The target is the putative Se/S carrier protein-like domain-containing protein from Bacillota.

Target sequence: MDESNIEKQKDFYILFHNYTEGLKLEALLKQNKIKYVISPTPRKLSSFCGMSIKYQKKDEERIAVLVKEHDIKIEGFFGI

Starting antibody Fv, numbered sequentially along each chain: VH: EVQLVESGAEVKKPGSSVKVSCKASGGTSSLFTISWVRQAPGQGLEWMGRINPFLGQTRYAQKFQGRVTITADESTSTAYMELSSLRSEDTAVYYCARSPGVDTTGGLEYWGQGTTVTVSS VL: QSALTQPASVSGSLGQSVTISCTGTSSNIGGYGFVSWYQQHPGKAPNLMIYDSNRASGVSNRFSGSKSGNTASLTISGLQAEDEADYYCSSYSVKDPRVFGGGTKLTVL

Modelled complex:
């Protein structure tokens, strides 16, 4: 099998301006039973904060609603 | 299918402002970004800024910080770009463009037809 | 002065391949920049061809993108007359706003 034909899978991360916003969102994800992993910010996503939240794509819109409703300051949602 | 329709051509005097609209139709997600990109005659593309209408978040290119304001009206599915203190070098075609979903690492997949803004005395 | 350097023009013969380069720095293309490529025919809006290493929906497999070091490349194989257009690269990252290259006019001979 030629490895050049293997389609890369993306992992998805939420990035924050600071640690406080990350902790706020983590608490909401726990409360709402949304699966997540606290992750060091991937090097390809070099940002202002070393903390990120890795999440499953299927939950993205649901998480975005929580971000908006609770005015959580994020850099965005990123797939790599 | 997403379609972006921009407002009509404008002729402006130096020192005035222009506000270009971009009405979106179609699409299945409320999570997207609208970017504004301009192109002066015979020149390349220049990114001006973006808005995430659902989250209410904006970002501007440093060159335009202080002169550009990007807004959105969810009730009409319309984004706006207002550029103030116009100069002759602001004469350009102004495009709106959209990435799919909230994934800001993607490309600008959908483009409006462009709005010609001419700044002359 | 564009943040990303492209040749002003490139040319290729029908049926052959051509590669358009886009050179940046270690802080964008060579670092964490996400690269995309746009085709623009005269009088028309740009059209997304490649984002990262993926083809946009509906784009022919004759178009491919890659990067190595500080340089991204768009390769067009099996050149056709309709490939004659202006091509722009773009780089975007979490920290740095999107920038475009100066553009490359492709002529099909």
């Amino acid at each position: 099998m030629d490895e050049s034909n293997i389609e890369k899978q993306k992992d998805f991360y939420i990035l924050f301006h600071n640690y406080t916003e990350g902790l706020k969102l983590e608490a909401l994800l726990k409360q709402n039973k949304i699966k997540y992993v606290i992750s060091p910010t991937p090097r390809k996503l070099s940002s202002f904060c070393g903390m990120s939240i890795k999440y499953q794509k299927k939950d993205e819109e649901r998480i975005a609603v929580l971000v908006k409703e609770h005015d959580i300051k994020i850099e965005g949602f990123f797939g790599i | 299918e997403v379609q972006l329709v921009e407002s009509g051509a404008e002729v402006k005097k130096p020192g005035s402002s222009v506000k270009v609209s971009c009405k979106a139709s179609g699409g299945t997600s409320s999570l997207f970004t609208i970017s504004w990109v301009r192109q002066a005659p015979g020149q390349g593309l220049e990114w001006m800024g973006r808005i995430n209408p659902f989250l209410g978040q904006t970002r501007y290119a440093q060159k335009f910080q202080g002169r550009v304001t990007i807004t959105a009206d969810e009730s009409t599915s319309t984004a706006y770009m207002e550029l103030s203190s116009l100069r002759s070098e602001d004469t350009a075609v102004y495009y709106c463009a959209r990435s799919p979903g909230v994934d800001t690492t993607g490309g600008l997949e959908y483009w409006g037809q462009g709005t010609t803004v001419t700044v002359s005395s | 002065q564009s943040a990303l350097t492209q040749p002003a023009s490139v040319s290729g013969s029908l049926g052959q391949s051509v590669t358009i380069s886009c050179t940046g720095t270690s802080s964008n293309i060579g670092g964490y920049g996400f690269v995309s490529w746009y085709q623009q025919h005269p009088g028309k809006a740009p059209n997304l061809m490649i984002y990262d290493s993926n083809r946009a929906s509906g784009v022919s497999n004759r178009f491919s993108g890659s990067k190595s070091g500080n340089t991204a490349s768009l390769t067009i194989s099996g050149l056709q007359a309709e490939d004659e257009a202006d091509y722009y690269c773009s780089s975007y990252s979490v920290k740095d706003p999107r920038v475009f290259g100066g553009g490359t006019k492709l002529t099909v001979l």

Every effect described here rests on a computed assessment of a predicted interface, so neither structures nor outcomes are measured.

According to the prediction, H:V102I makes the binder no better or worse at holding the target. (H: and L: mark the binder's heavy and light chains; target residues have no prefix.) In CDR-H3, H:Val102 rests against Phe77, and isoleucine does the same, its extra carbon finding no new partner. The starting sequence remains the working design.

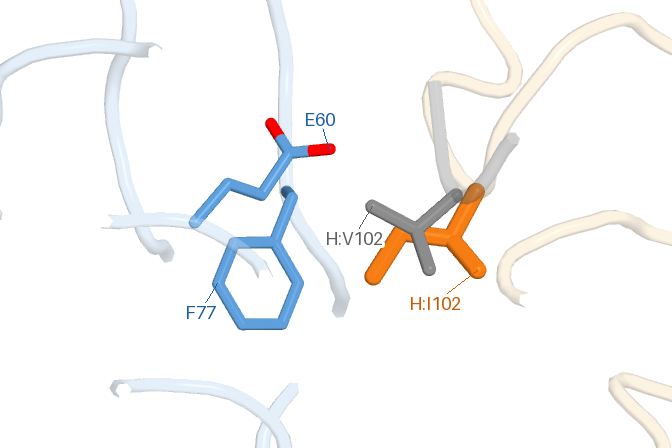
H:V102I beside Glu60 and Phe77, with the old side chain gray, the new one orange and target residues blue. Only one of the repeated predictions is pictured each time, with dashes for its possible hydrogen bonds; the text goes by what most predictions agree on, which may be fewer bonds.

With H:L55V in place, the binder is predicted to underperform the working design. In CDR-H2, H:Leu55 lies against Lys68 on a target helix, whereas the shorter valine only grazes Ile72 and Ile74. H:Arg50 gains a salt bridge to Glu75, but H:Asp103 loses its bridge to Lys10 and H:Thr105 its hydrogen bond to the Gly79 backbone. Leucine's reach may help seat the binder, and it stays.

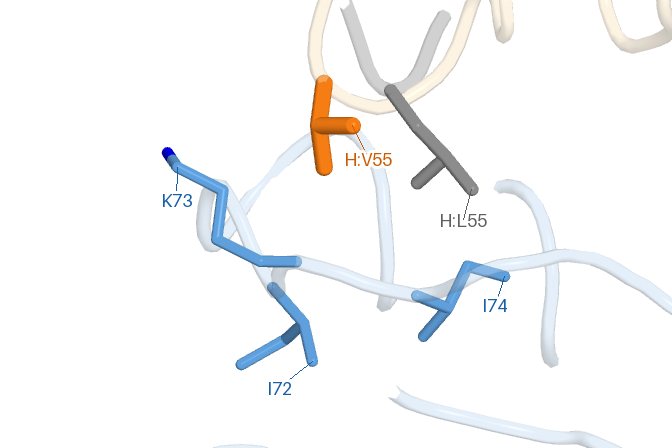
H:L55V near Ile72, Lys73 and Ile74, with the old binder laid onto the new pose.

Consider H:L55V + L:F34Y + L:K95F: probably far looser than the working design, by the prediction. Besides the leucine's contact with Lys68, this variant puts two light-chain sites at stake. L:Phe34 in CDR-L1 touches Lys44, Leu45 and Ile80, while L:Lys95 in CDR-L3 runs along Ser46, Ser47 and Phe48 and hydrogen bonds to the Ser47 backbone. The variant cannot be placed reliably on the target, and it is dropped without any one replacement taking the blame.

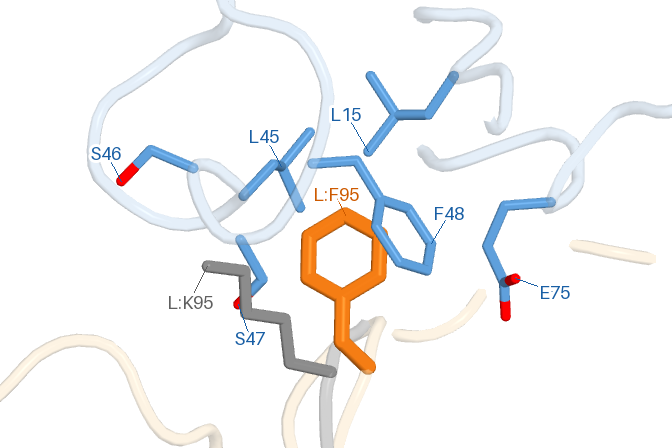
L:K95F with target residues including Ser46, Ser47 and Phe48.

The prediction has H:F54H making the binder worse at holding the target. H:Phe54 in CDR-H2 covers Ala64, Val65 and Lys68, and its backbone hydrogen bonds to Lys68. Histidine keeps only Ala64; elsewhere, H:Leu31 loses Ala64 and H:Leu55 picks up Ile74. A smaller, more polar ring seems a poor match for this largely nonpolar patch of helix, so phenylalanine is retained.

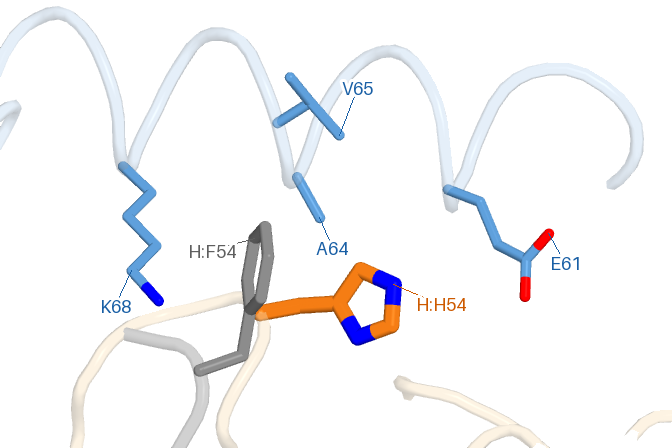
H:F54H beside Glu61, Ala64, Val65 and Lys68.

With H:F54P in place, the modelled binder underperforms the working design. No dependable pose emerges, so the new contacts are unknown. Proline restricts the backbone and lacks the broad aromatic face that covers Ala64, Val65 and Lys68, and either could matter. Phenylalanine again stays.

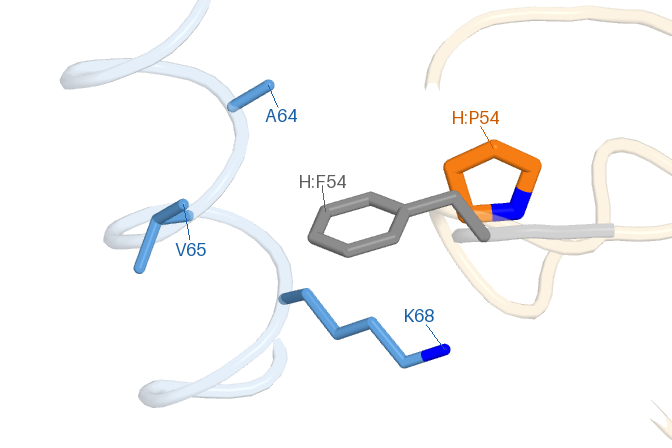
H:F54P with Ala64, Val65 and Lys68.

Now take H:T104W: its predicted hold is probably indistinguishable from the working design's. H:Thr104 in CDR-H3 only brushes Phe77 and Phe78, while tryptophan settles against Leu45 and Phe78, and H:Arg59 gains a salt bridge to Glu75. Added contacts need not bring an advantage, and the replacement is not kept.

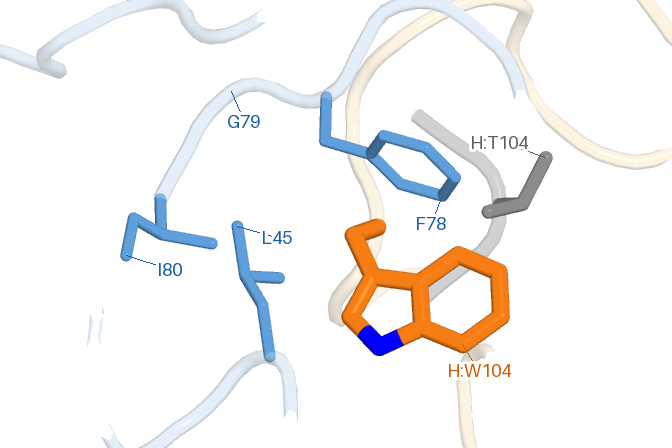
H:T104W near Leu45, Phe78, Gly79 and Ile80, with the old binder laid onto the new pose.

According to the prediction, L:V94Y makes the binder worse at holding the target. L:Val94 in CDR-L3 nestles among Leu15, Leu45, Ser47 and Phe78, but the tyrosine variant has no trustworthy placement. A large ring with a polar tip may not fit this mostly hydrophobic site. Valine remains.

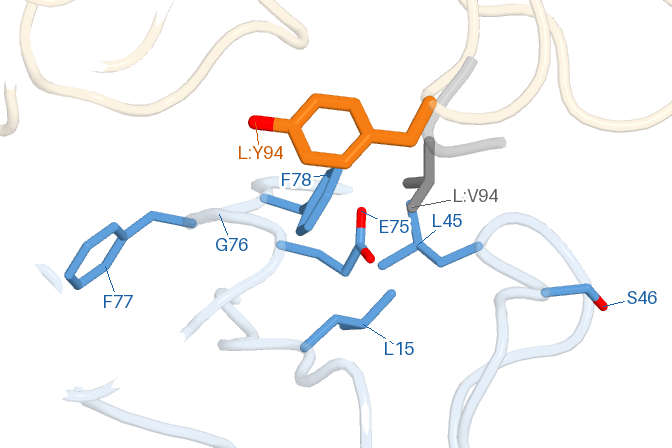
L:V94Y with target residues including Leu15, Leu45 and Phe78.

With H:G101F in place, the binder is predicted to outperform the working design by a wide margin. H:Gly101 in CDR-H3 has no lasting contact, whereas phenylalanine reaches both Ala64 on the helix and Phe77 on a strand. H:Val102 adds Phe12 and Phe78, and H:Asp103 forms a backbone-to-backbone hydrogen bond with Phe77. Filling this nonpolar space apparently outweighs losing the H:Leu31 contact with Ala64, the H:Asp103 salt bridge and the H:Thr105 bond to Gly79. This variant becomes the working design.

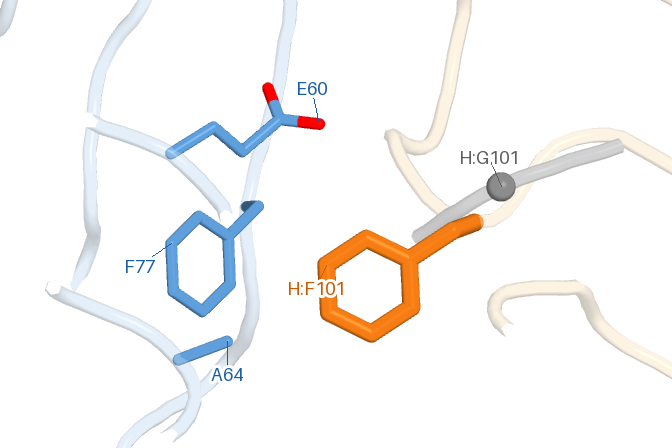
H:G101F beside Glu60, Ala64 and Phe77.

Consider H:L31G: probably much looser than the working design, as computed. H:Leu31 in CDR-H1 now only skims Glu61, and glycine makes no stable contact. H:Phe101 loses Ala64, and H:Asp103 loses Phe78 and a backbone bond to Gly79, although H:Arg59 bridges to Glu75 and H:Val102 reaches Glu60. The leucine may support neighbouring loops despite touching little of the target, and it stays.

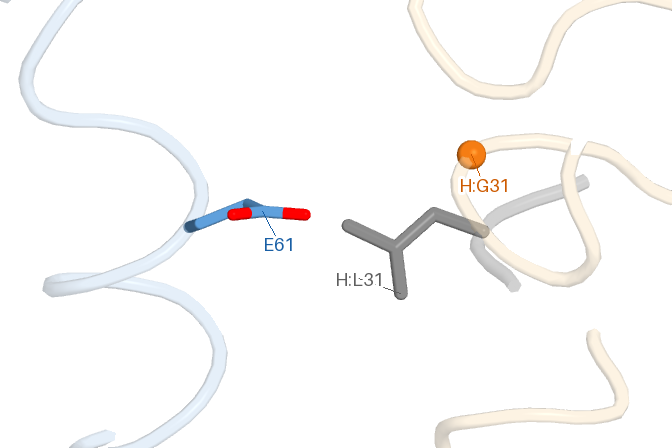
H:L31G near Glu61.

By the prediction, H:T104N + L:Y92F + L:V94I makes the binder worse at holding the target. H:Asn104 keeps threonine's hydrogen bond to the Gly79 backbone and adds Phe78. In CDR-L3, neither ring at L:92 engages the target, and L:Ile94 has the same partners as valine. H:Leu31 regains Ala64 and H:Arg59 bridges to Glu75, but H:Asp103 and H:Thr105 lose their links to Gly79. These mixed changes single out no cause, and the variant is set aside.

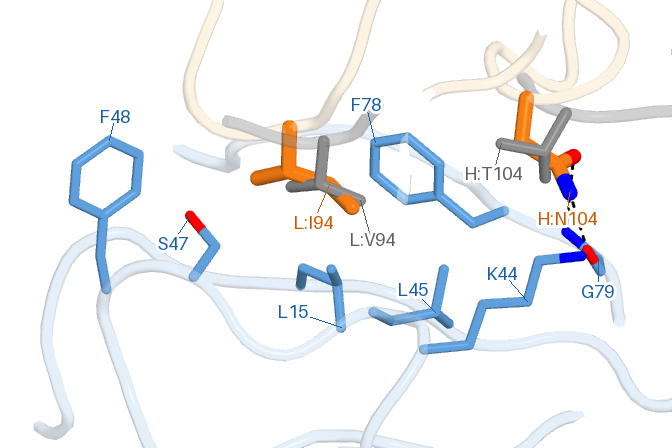
L:V94I and H:T104N with target residues including Leu15, Leu45, Phe78 and Gly79.

With H:D103I in place, the binder is expected to outperform the working design. In CDR-H3, H:Asp103 lies against Phe78 and pairs its backbone with those of Phe77 and Gly79. Isoleucine keeps all but the Gly79 bond. Meanwhile H:Gln57 hydrogen bonds to the Ile72 backbone, H:Arg59 bridges to Glu75, and L:Val94 also touches Glu75. With the Lys10 salt bridge already gone, a hydrophobic side chain plausibly suits Phe78 better than a charge does. The replacement joins the working design.

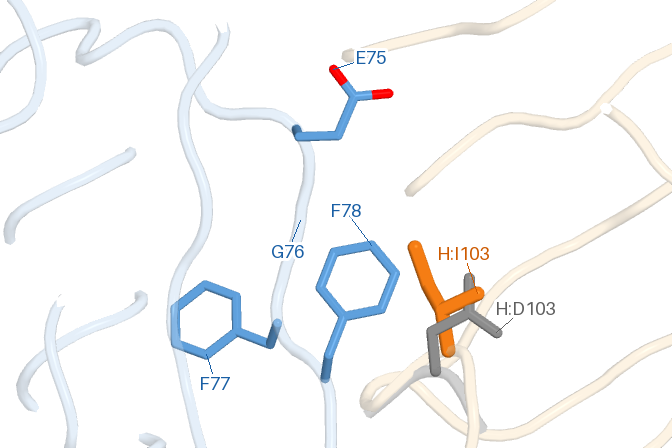
H:D103I along Glu75, Gly76, Phe77 and Phe78.

Now take H:S29R + H:F54D + L:D52Q: probably far looser than the working design in the prediction. Neither residue at H:29 in CDR-H1 engages the target, and L:Gln52 in CDR-L2 loses aspartate's faint touch on Lys44. H:Asp54 merely grazes Ala64 and Lys68, where phenylalanine covers the helix. H:Leu55 moves from Lys68 to Ala64 and Phe77, the H:Pro53 backbone bonds to Lys68, and the H:Arg59 salt bridge disappears. Losing the ring is a plausible cause, given the other variants at H:54, but it is not isolated here. None of these replacements is kept.

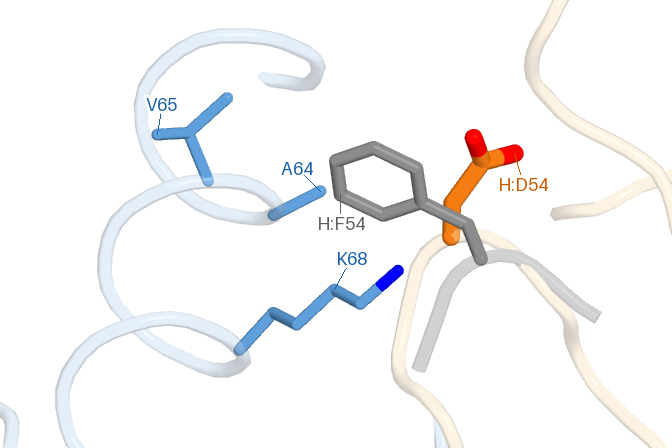
H:F54D beside Ala64, Val65 and Lys68.

According to the prediction, H:S30N leaves the binder no better or worse at holding the target. H:Ser30 in CDR-H1 has no persistent contact, and asparagine only just reaches Glu61, apparently too lightly to matter. Serine stays.

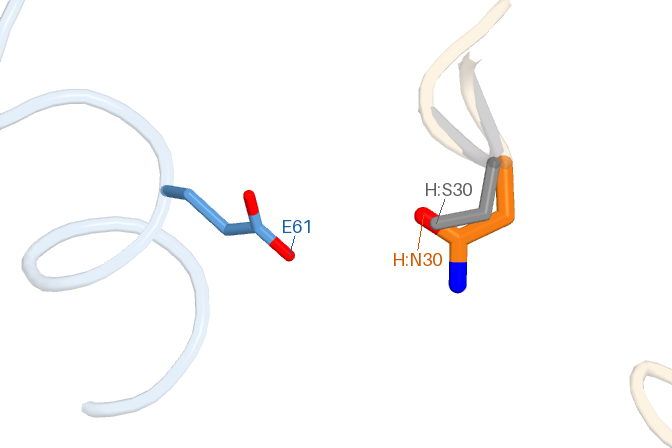
H:S30N near Glu61.

With H:T104D in place, the modelled binder falls far short of the working design. H:Thr104 touches Phe78 and hydrogen bonds to the Gly79 backbone. Aspartate instead leans on Gly79 and forms a salt bridge with Lys10, while H:Thr105 loses Lys10, H:Phe101 loses Glu60 and H:Arg59 loses its bridge to Glu75. The new ion pair may not repay these losses and the cost of stripping water from a charge. The variant is dropped.

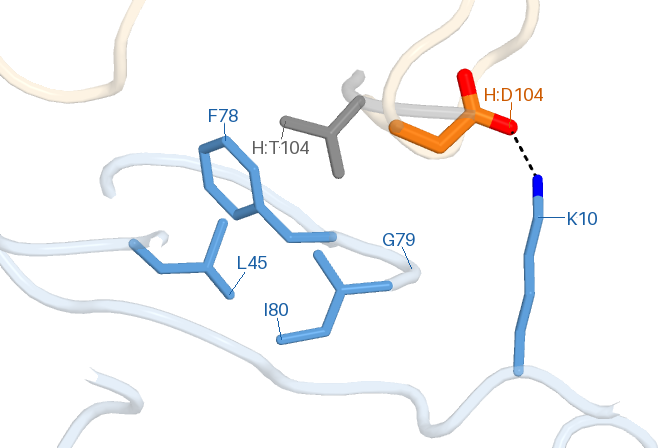
H:T104D with target residues including Lys10, Phe78 and Gly79.

Consider H:T33I + H:N52Y + H:T104G: probably tighter than the working design, as computed. Position H:33 in CDR-H1 has no regular contact before or after. In CDR-H2, H:Tyr52 lies against Gly76 and hydrogen bonds to the Phe77 backbone, where asparagine holds nothing. H:Gly104 gives up threonine's contacts and only brushes Lys10 and Gly79. H:Leu31 also regains Ala64, and H:Arg50 bonds to the Glu75 backbone. Tyrosine's longer reach to the strand is an appealing explanation, but no variant tests it alone. All three replacements are carried forward.

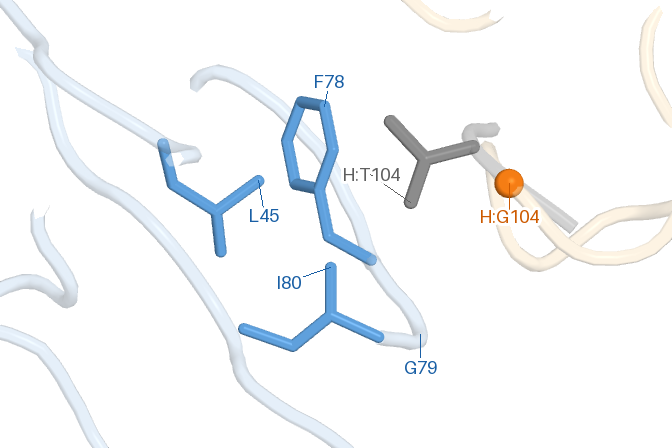
H:T104G near Leu45, Phe78, Gly79 and Ile80.

The best design overall carries H:T33I + H:N52Y + H:G101F + H:D103I + H:T104G. Its interface is modelled with confidence, and it is predicted to hold the target far better than the starting antibody.

Final sequence: VH: EVQLVESGAEVKKPGSSVKVSCKASGGTSSLFIISWVRQAPGQGLEWMGRIYPFLGQTRYAQKFQGRVTITADESTSTAYMELSSLRSEDTAVYYCARSPFVIGTGGLEYWGQGTTVTVSS VL: QSALTQPASVSGSLGQSVTISCTGTSSNIGGYGFVSWYQQHPGKAPNLMIYDSNRASGVSNRFSGSKSGNTASLTISGLQAEDEADYYCSSYSVKDPRVFGGGTKLTVL

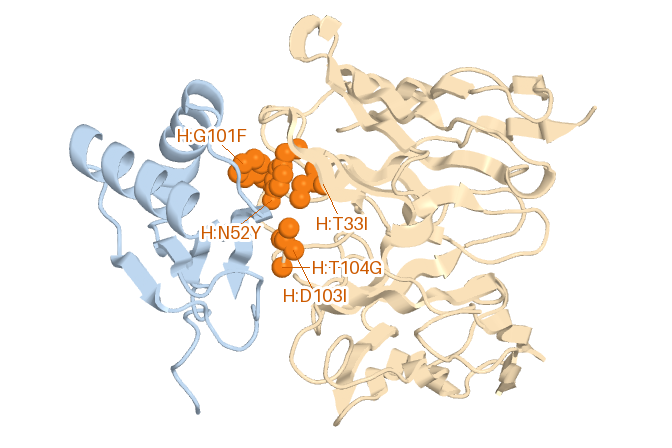
The whole final complex, with the target pale blue, the binder pale orange and side chains that differ from the start as orange spheres.

The predictions favor a hydrophobic CDR-H3 laid along the target strand from Phe77 to Gly79. An aromatic ring at H:101 spans Glu60, Ala64 and Phe77, a branched aliphatic residue at H:102 meets Phe12, Phe77 and Phe78, and isoleucine at H:103 rests on Phe78 while its backbone pairs with the strand. On the helix, they favor phenylalanine at H:54 flanked by leucines at H:31 and H:55, with framework H:Glu74 bridging to Lys68. Polar groups on H:Arg50, H:Tyr52 and H:Gln57 meet the target backbone between Ile72 and Phe77, and H:Arg59 pairs with Glu75. The light chain keeps compact L:Val94 against Leu15, Leu45 and Phe78, and aromatic L:Tyr32 and L:Phe34 on the loop from Arg43 to Ser46.

The predictions disfavor polar residues or proline at H:54, shorter side chains at H:31 or H:55, and a bulky ring at L:94. Position H:104 accommodates tryptophan in one setting and glycine in another, but aspartate there is best avoided, even though it makes a salt bridge.